User: The site on this target, a radical SAM protein, poses a mixed chemical problem: its largely helical surface sets charged side chains, which need water or polar partners, beside greasy ones that favor burial. How should an antibody Fv cover both?

Target: MHPALLRQAAELSFNSGGCIKFDLKAWSEELHIALCGVSNKRTLENFTMLADYVKRRLTPPFLVASTLLIPGYIDKEEVSRIAAFISSLSPDIPYALLAFHPRFIMNDLPPTSKRHAQECLAEAKAQGLTNVRLGNINLLGDYY

Starting design: VH: QVQLQESGPGLVKPSETLSLTCTVSGFSHPIFLNHWVRQAPGKGLEWLGVIYGSGETTYNTPFTSRLTISVDTSKNQFSLKLSSVTAADTAVYYCARSPSSAIDHWGQGTLVTVSS VL: EIVLTQSPDFQSVTPKEKVTITCRASQSVSYYLHWYQQKPDQSPKLLIKHINELQSGIPSRFSGSGSGTDFTLTINSLEAEDAATYYCQQDYDLPWTFGQGTKLEIK

Modelled complex:
């Protein structure tokens, strides 16, 4: 979406009490292209613009971020960089780390291990975020 | 901290192209917008346009046919080309940087005079 | 295009007095109104972001207020170094626009 149009749409959602759940898939541009087929530059720009709204309403949150923990692709280093980016905008933005389970896409990959998820959680908290959680925790196991 | 420095010719002949480069140095947040703003002598600030990290540009309406803003990420530079200049384009030209909102870093400005 | 109209264009003021500068937008700019200070022969400097967010290193005598279309910059006790031109700026919508400026001088 064009950045100017995004601001106007965000104002409408904000004024109606809405929440935007924003998926940040990868920090590395090359990795993002490998996973999604497109650069993450506009995605990061859009997230940055939406973060301006956080200080205007802390509860309920206007913006929440999430990252899918795809084994072999999204490790603690990627999560650390994403979390640092989120924290630089506002440490109060909720960040969910979602367990991956191979279903129809990437079905040759294992599910997210418990160790993988816990390492990523620790890295995200280390970047100063005040609200980090694991999602899809029923999918975790000791796979690797 | 981020620093911006304009460079380019200070004198341009009418009908030619004004060309400036902004060199960015220092540590910055990885997401930012790069702007050009000008100020004619004794006048106010006039926003010319912006280039996003994505390469997308938007130009102020009077300049849409004459203005090109581009970025060279390998050199940490972005540039301005303003074609078909007249004496009305004489101004101090600032390069500037913002996050999503509010311009928080400005170059020192460079005077460009359009004169025969 | 959103036009910002400042008032006054020029004001000569005595040190220690309270100064107010207004900015009126031709349509709502929501939260996206900022104030800059420009001293002679210098680049503009961001003073206040998003109506009332005072920037780091800016003296507490500066404050901002307003909403929607009507905004005010206040200098509570003017100092000599505050002699400058002040601009409001909106980035609610493209193109980004500045007010025409308000020049403050010390009597």

Reply: We can compare each candidate with the running best, initially your starting design. All structures and outcomes here are computed predictions, not laboratory measurements. Numbering is sequential along each chain and follows no antibody scheme.

User: Light Ser30 hydrogen-bonds to the target's Glu11. Judge the candidate with tyrosine in its place: does predicted binding drop?

Reply: Yes, it drops steeply. No reliable bound arrangement emerges, so new contacts are unknown. Tyrosine keeps a hydroxyl, but probably holds it too far out to replace serine's.

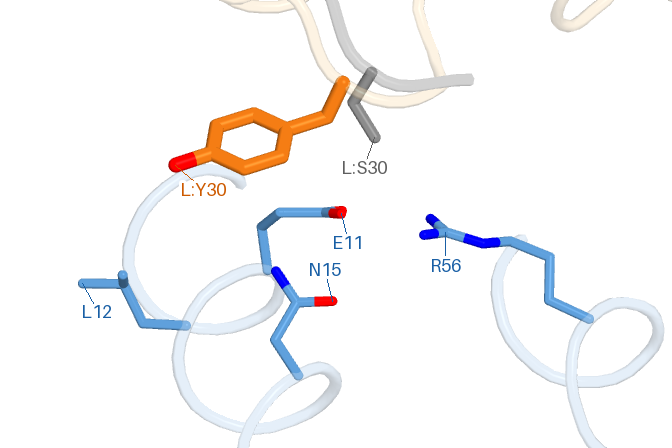
Tyrosine (orange) in place of light Ser30 (gray), with target Glu11, Leu12, Asn15 and Arg56 in blue. Here and below, any dashes link polar atoms that lie close in one sampled model; the text counts only contacts that most of the models share.

User: Heavy Pro30 rests against the target's Trp27. Give a verdict on tyrosine in its place: tighter, looser or the same?

Reply: Much looser, by prediction, and the complex is uncertain. Proline offers a compact nonpolar surface and restrains its loop, and tyrosine may sacrifice both.

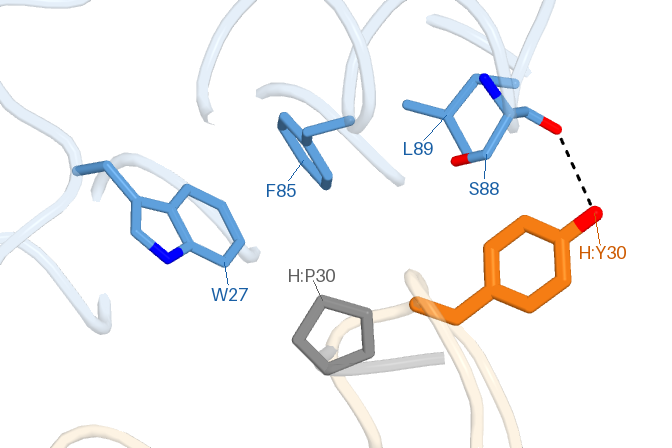
Tyrosine in place of heavy Pro30, with target Trp27, Phe85, Ser88 and Leu89.

User: Light Tyr92 lies against the target's Glu11. If we put serine in its place, should we expect improvement?

Reply: No, expect a large decline. The binder cannot be placed with confidence. Serine is probably too small to supply the ring's packing surface.

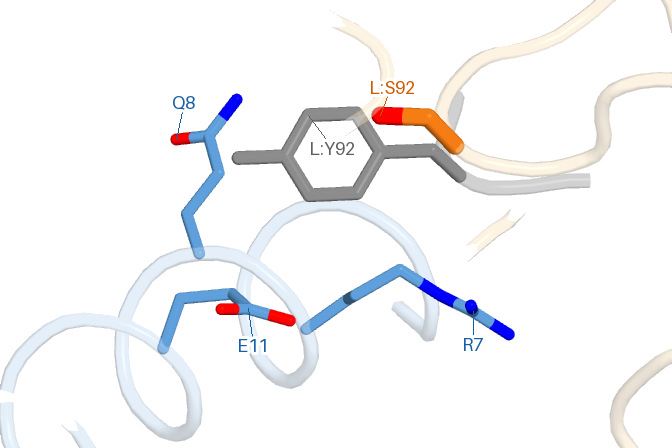
Serine in place of light Tyr92, with target Arg7, Gln8 and Glu11.

User: Heavy Ser100 touches target Met49 and hydrogen-bonds to target Asp52, while its backbone bonds to target Arg7. Is the interaction likely to be reinforced by histidine in its place?

Reply: No, it is predicted to be badly undermined, with no dependable docking geometry. Serine seems to occupy a close-fitting spot where an imidazole ring cannot reproduce its short hydrogen bond.

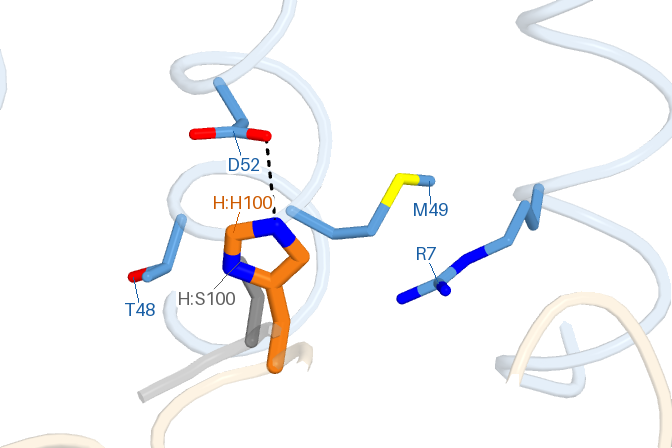
Histidine in place of heavy Ser100, with target Arg7, Thr48, Met49 and Asp52.

User: Is the binder improved by tyrosine in place of that same heavy Ser100, amid target Arg7, Met49 and Asp52?

Reply: It appears not; predicted binding worsens greatly, and the complex is again unresolved. Two chemically different rings fare poorly here, which suggests a size limit.

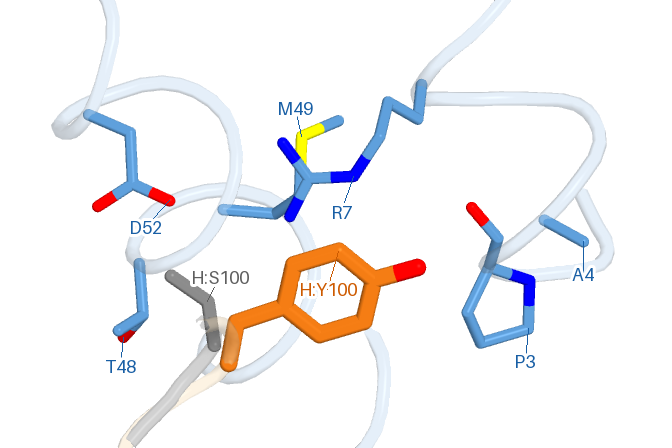
Tyrosine in place of heavy Ser100, overlaid on the earlier design's pose, with target Arg7, Thr48, Met49 and Asp52.

User: Heavy His29 leans on target Phe85 and hydrogen-bonds to target Ser88. Judge aspartate in its place: does modelled binding drop?

Reply: Yes, it drops, leaving no trustworthy picture of the contacts. Aspartate can accept hydrogen bonds, but trading a ring for a negative charge beside phenylalanine is probably costly.

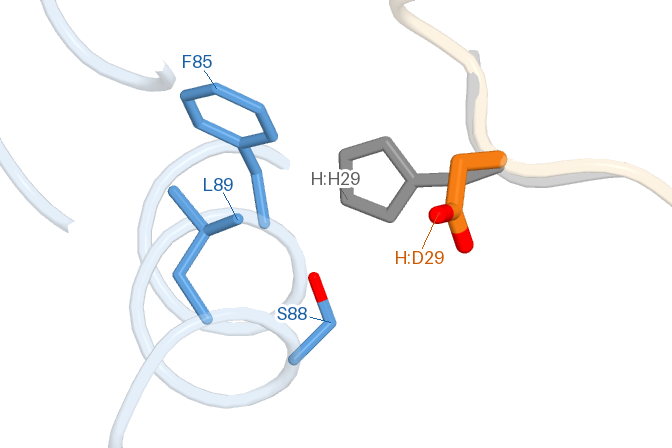
Aspartate in place of heavy His29, with target Phe85, Ser88 and Leu89.

User: Light Tyr32 hydrogen-bonds to the target's Arg7, Tyr53 and Arg56, and also presses against that Arg7. What is the verdict on phenylalanine in its place?

Reply: Tighter, in the prediction, and this candidate becomes the running best. The hydrogen bonds go, but the ring keeps target Arg7 and now meets target Asp52 and Tyr53. A buried hydroxyl must repay the cost of leaving water, and this one may have been worth less than the packing available without it.

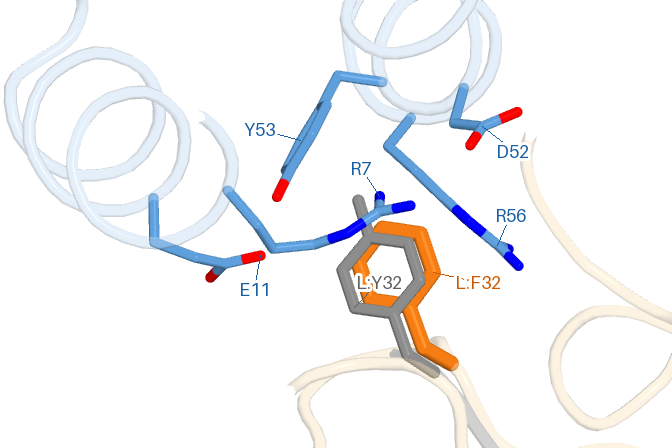
Phenylalanine in place of light Tyr32, with target Arg7, Asp52, Tyr53 and Arg56.

User: Heavy Ile31 nestles among the target's Leu44, Glu45, Thr48 and Phe85. If we add phenylalanine in its place, should we expect improvement?

Reply: No, expect a severe decline, with no convincing bound structure. Both residues are hydrophobic, so the likely trouble is shape: a broad, flat ring in a hollow that suits a branched chain.

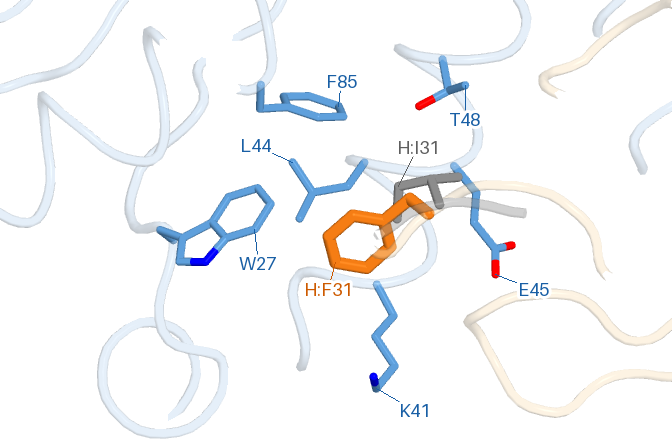
Phenylalanine in place of heavy Ile31, with target Leu44, Glu45, Thr48 and Phe85.

User: Light Leu94 contacts the target's Ala4. Is arginine in its place likely to reinforce the interaction?

Reply: No, the prediction has it strongly undermined, and the binder's position is uncertain. Alanine's methyl group offers nothing to a charge, so arginine probably spoils a simple nonpolar contact.

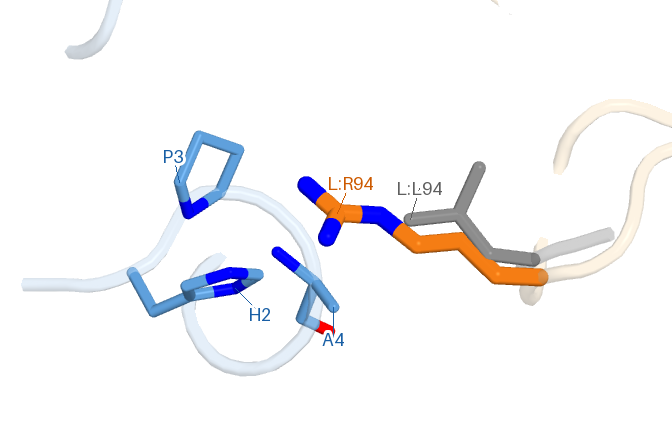
Arginine in place of light Leu94, overlaid on the earlier design's pose, with target His2, Pro3 and Ala4.

User: Light Ser30 still hydrogen-bonds to target Glu11. Is the binder improved by asparagine in its place?

Reply: It appears not; computed binding worsens, and no firm contacts can be read. Asparagine can also donate a hydrogen bond, so serine's reach and geometry may matter beyond its polarity.

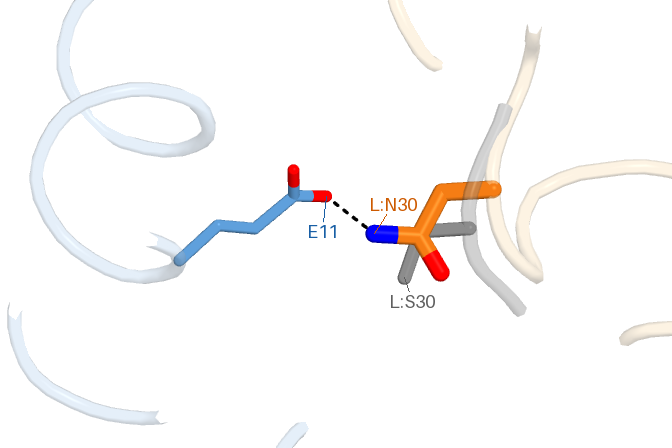
Asparagine in place of light Ser30, with target Glu11.

User: In the running best, light Asp91 only grazes target Arg7. Judge arginine in its place: does predicted binding drop?

Reply: Yes, it drops sharply, without a credible complex. So faint a contact does not explain the loss. A long, positive side chain might repel target Arg7 or disturb the antibody's own loops.

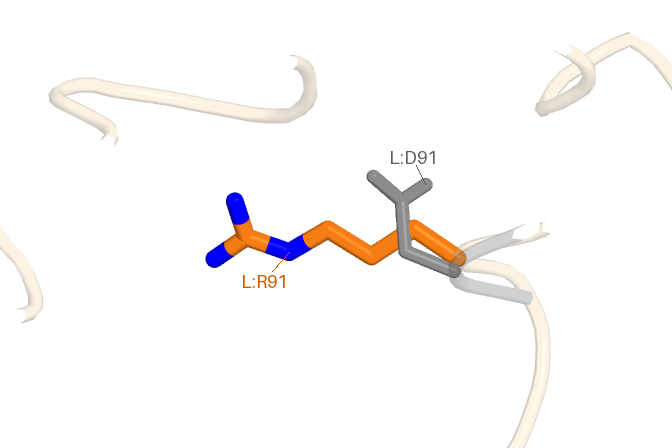
Arginine in place of light Asp91, overlaid on the earlier design's pose, with no target residue near enough to draw.

User: Heavy Tyr52 sits against the target's Pro3 and Glu45. With lysine in its place, is binding tighter, looser or the same?

Reply: Looser, as modelled. Lysine touches target Glu45 and forms a salt bridge with it, but loses target Pro3. The hydrogen bonds from heavy Gly53 and Ser54 to that glutamate also vanish. The new charge pair apparently costs a more valuable network.

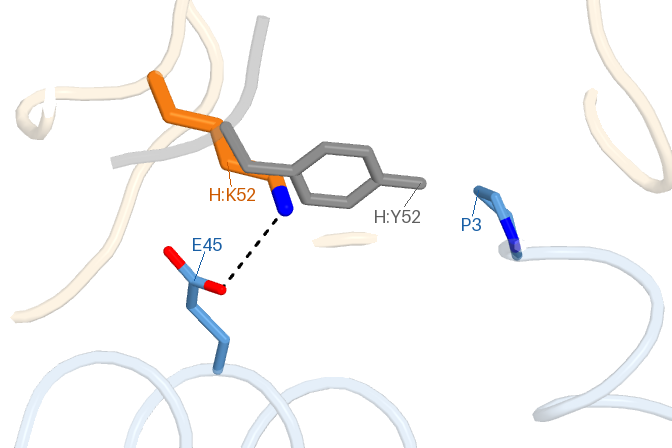
Lysine in place of heavy Tyr52, with target Pro3 and Glu45.

User: If we introduce arginine in place of light Ser30, the hydrogen-bond partner of target Glu11, should we expect improvement?

Reply: No, expect a large decline. The charges are complementary, yet no reliable binding mode appears. Tyrosine, asparagine and arginine are all larger than serine and all lose, suggesting that this position needs a short side chain.

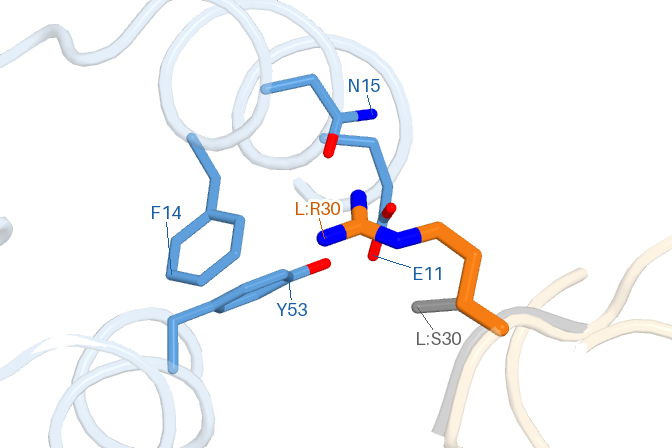
Arginine in place of light Ser30, overlaid on the earlier design's pose, with target Glu11, Phe14, Asn15 and Tyr53.

User: Light Tyr31 currently rests on target Arg56. Is the interaction likely to be reinforced by phenylalanine in its place?

Reply: Yes, it is predicted to be greatly reinforced, and the edit joins light Phe32 in the running best. The ring keeps target Arg56 and gains target Asp52 and Tyr53. Without a hydroxyl to accommodate, it can plausibly settle closer, so that the neighboring phenylalanines cover one patch together.

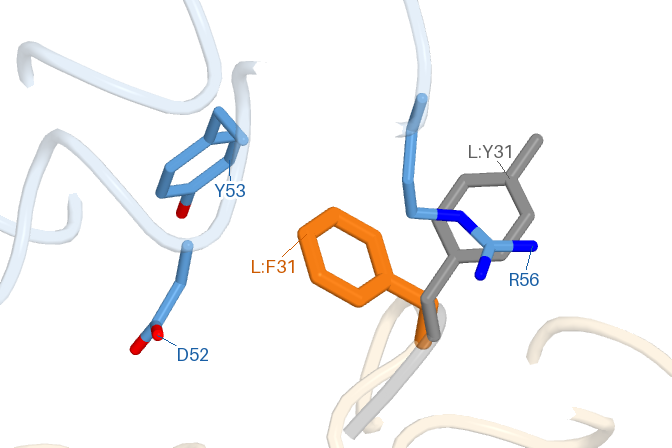
Phenylalanine in place of light Tyr31, with target Asp52, Tyr53 and Arg56.

User: Light Tyr92 now lies along both Arg7 and Glu11 of the target. Is the binder improved by leucine in its place?

Reply: It appears not; predicted binding hardly changes, so tyrosine stays. Leucine retains the contact with target Glu11 but not Arg7, while light Glu53 gains a salt bridge to target Arg56, which may compensate. Given serine's poor showing here, bulk seems to matter more than aromaticity.

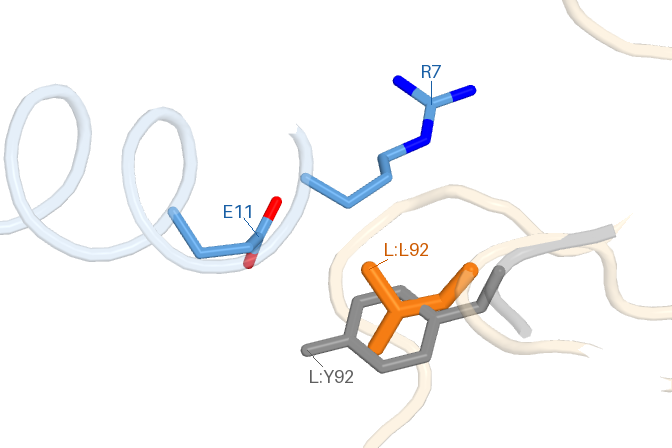
Leucine in place of light Tyr92, with target Arg7 and Glu11.

User: Heavy Ile31 still contacts target Leu44, Glu45, Thr48 and Phe85. Judge leucine in its place: does computed binding drop?

Reply: Yes, it drops. Leucine reaches target Leu44 and Phe85 but loses Glu45 and Thr48. Its volume matches isoleucine's and only the branch point moves, so shape again looks decisive, as it does with phenylalanine.

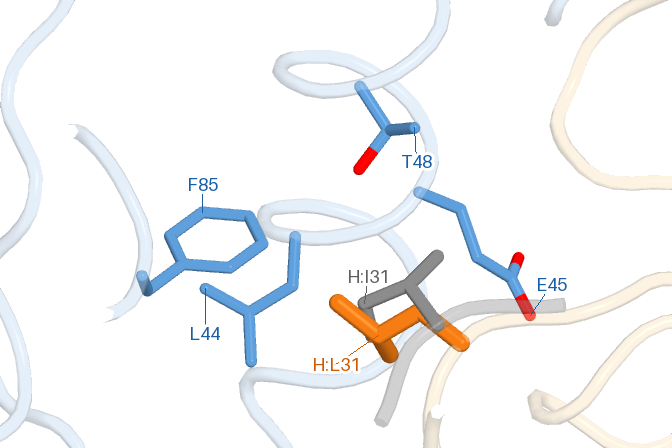
Leucine in place of heavy Ile31, with target Leu44, Glu45, Thr48 and Phe85.

User: Heavy Gly53 makes a backbone hydrogen bond to target Glu45. What is the verdict on asparagine in its place?

Reply: Tighter, by prediction, and the edit enters the running best. The backbone bond persists, and light Tyr92 gains a backbone hydrogen bond to target Arg7. Asparagine itself adds no new target contact, so the cause is unclear; it may steady a loop that glycine leaves flexible.

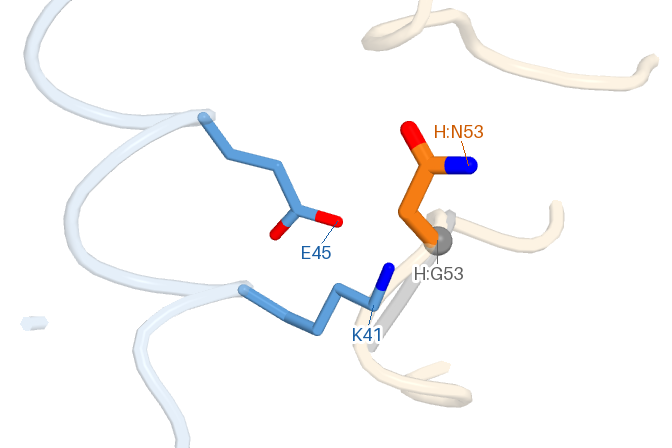
Asparagine in place of heavy Gly53, with target Lys41 and Glu45.

User: Which design is best overall?

Reply: The one with phenylalanine in place of both light Tyr31 and light Tyr32, and asparagine in place of heavy Gly53. It is predicted to bind far better than the start, with a confidently modelled interface.

Its sequence: VH: QVQLQESGPGLVKPSETLSLTCTVSGFSHPIFLNHWVRQAPGKGLEWLGVIYNSGETTYNTPFTSRLTISVDTSKNQFSLKLSSVTAADTAVYYCARSPSSAIDHWGQGTLVTVSS VL: EIVLTQSPDFQSVTPKEKVTITCRASQSVSFFLHWYQQKPDQSPKLLIKHINELQSGIPSRFSGSGSGTDFTLTINSLEAEDAATYYCQQDYDLPWTFGQGTKLEIK

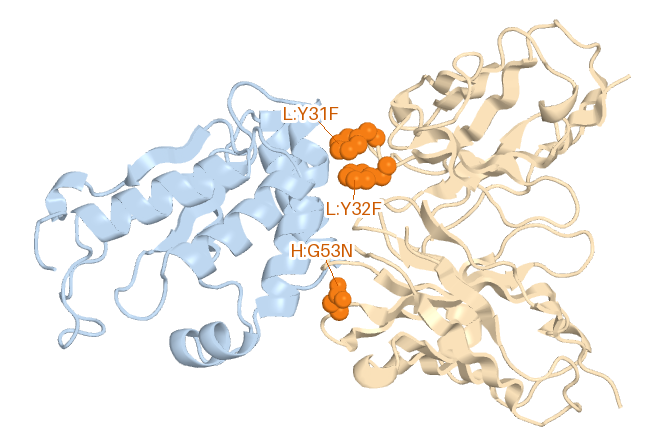
The whole final complex, with the target pale blue, the binder pale orange and side chains that differ from the start as orange spheres.

User: What does this target want from a binder?

Reply: On the light chain, the predictions favor phenylalanine over tyrosine at positions 31 and 32, covering the target's Arg7, Asp52, Tyr53 and Arg56. Even charged residues offer surfaces for a nonpolar ring. Beside target Glu11, the preference is for a small serine at light 30 and a substantial side chain, tyrosine or leucine, at light 92.

On the heavy chain, they favor His29 against target Phe85 and Ser88, Pro30 against target Trp27, and isoleucine's particular shape at position 31. Heavy Tyr52, Asn53 and Ser54 hold target Glu45 through packing and hydrogen bonds, while the small heavy Ser100 bonds to target Asp52. Salt bridges from heavy Glu56 to target Arg42 and from light Glu53 to target Lys55 are also present, though no candidate tests them.

The predictions argue against enlarging either of the serines at light 30 and heavy 100, putting aromatic rings at heavy 30 or 31, or shrinking light 92 to serine. They also disfavor every charged replacement tried, even where an opposite charge waits on the target.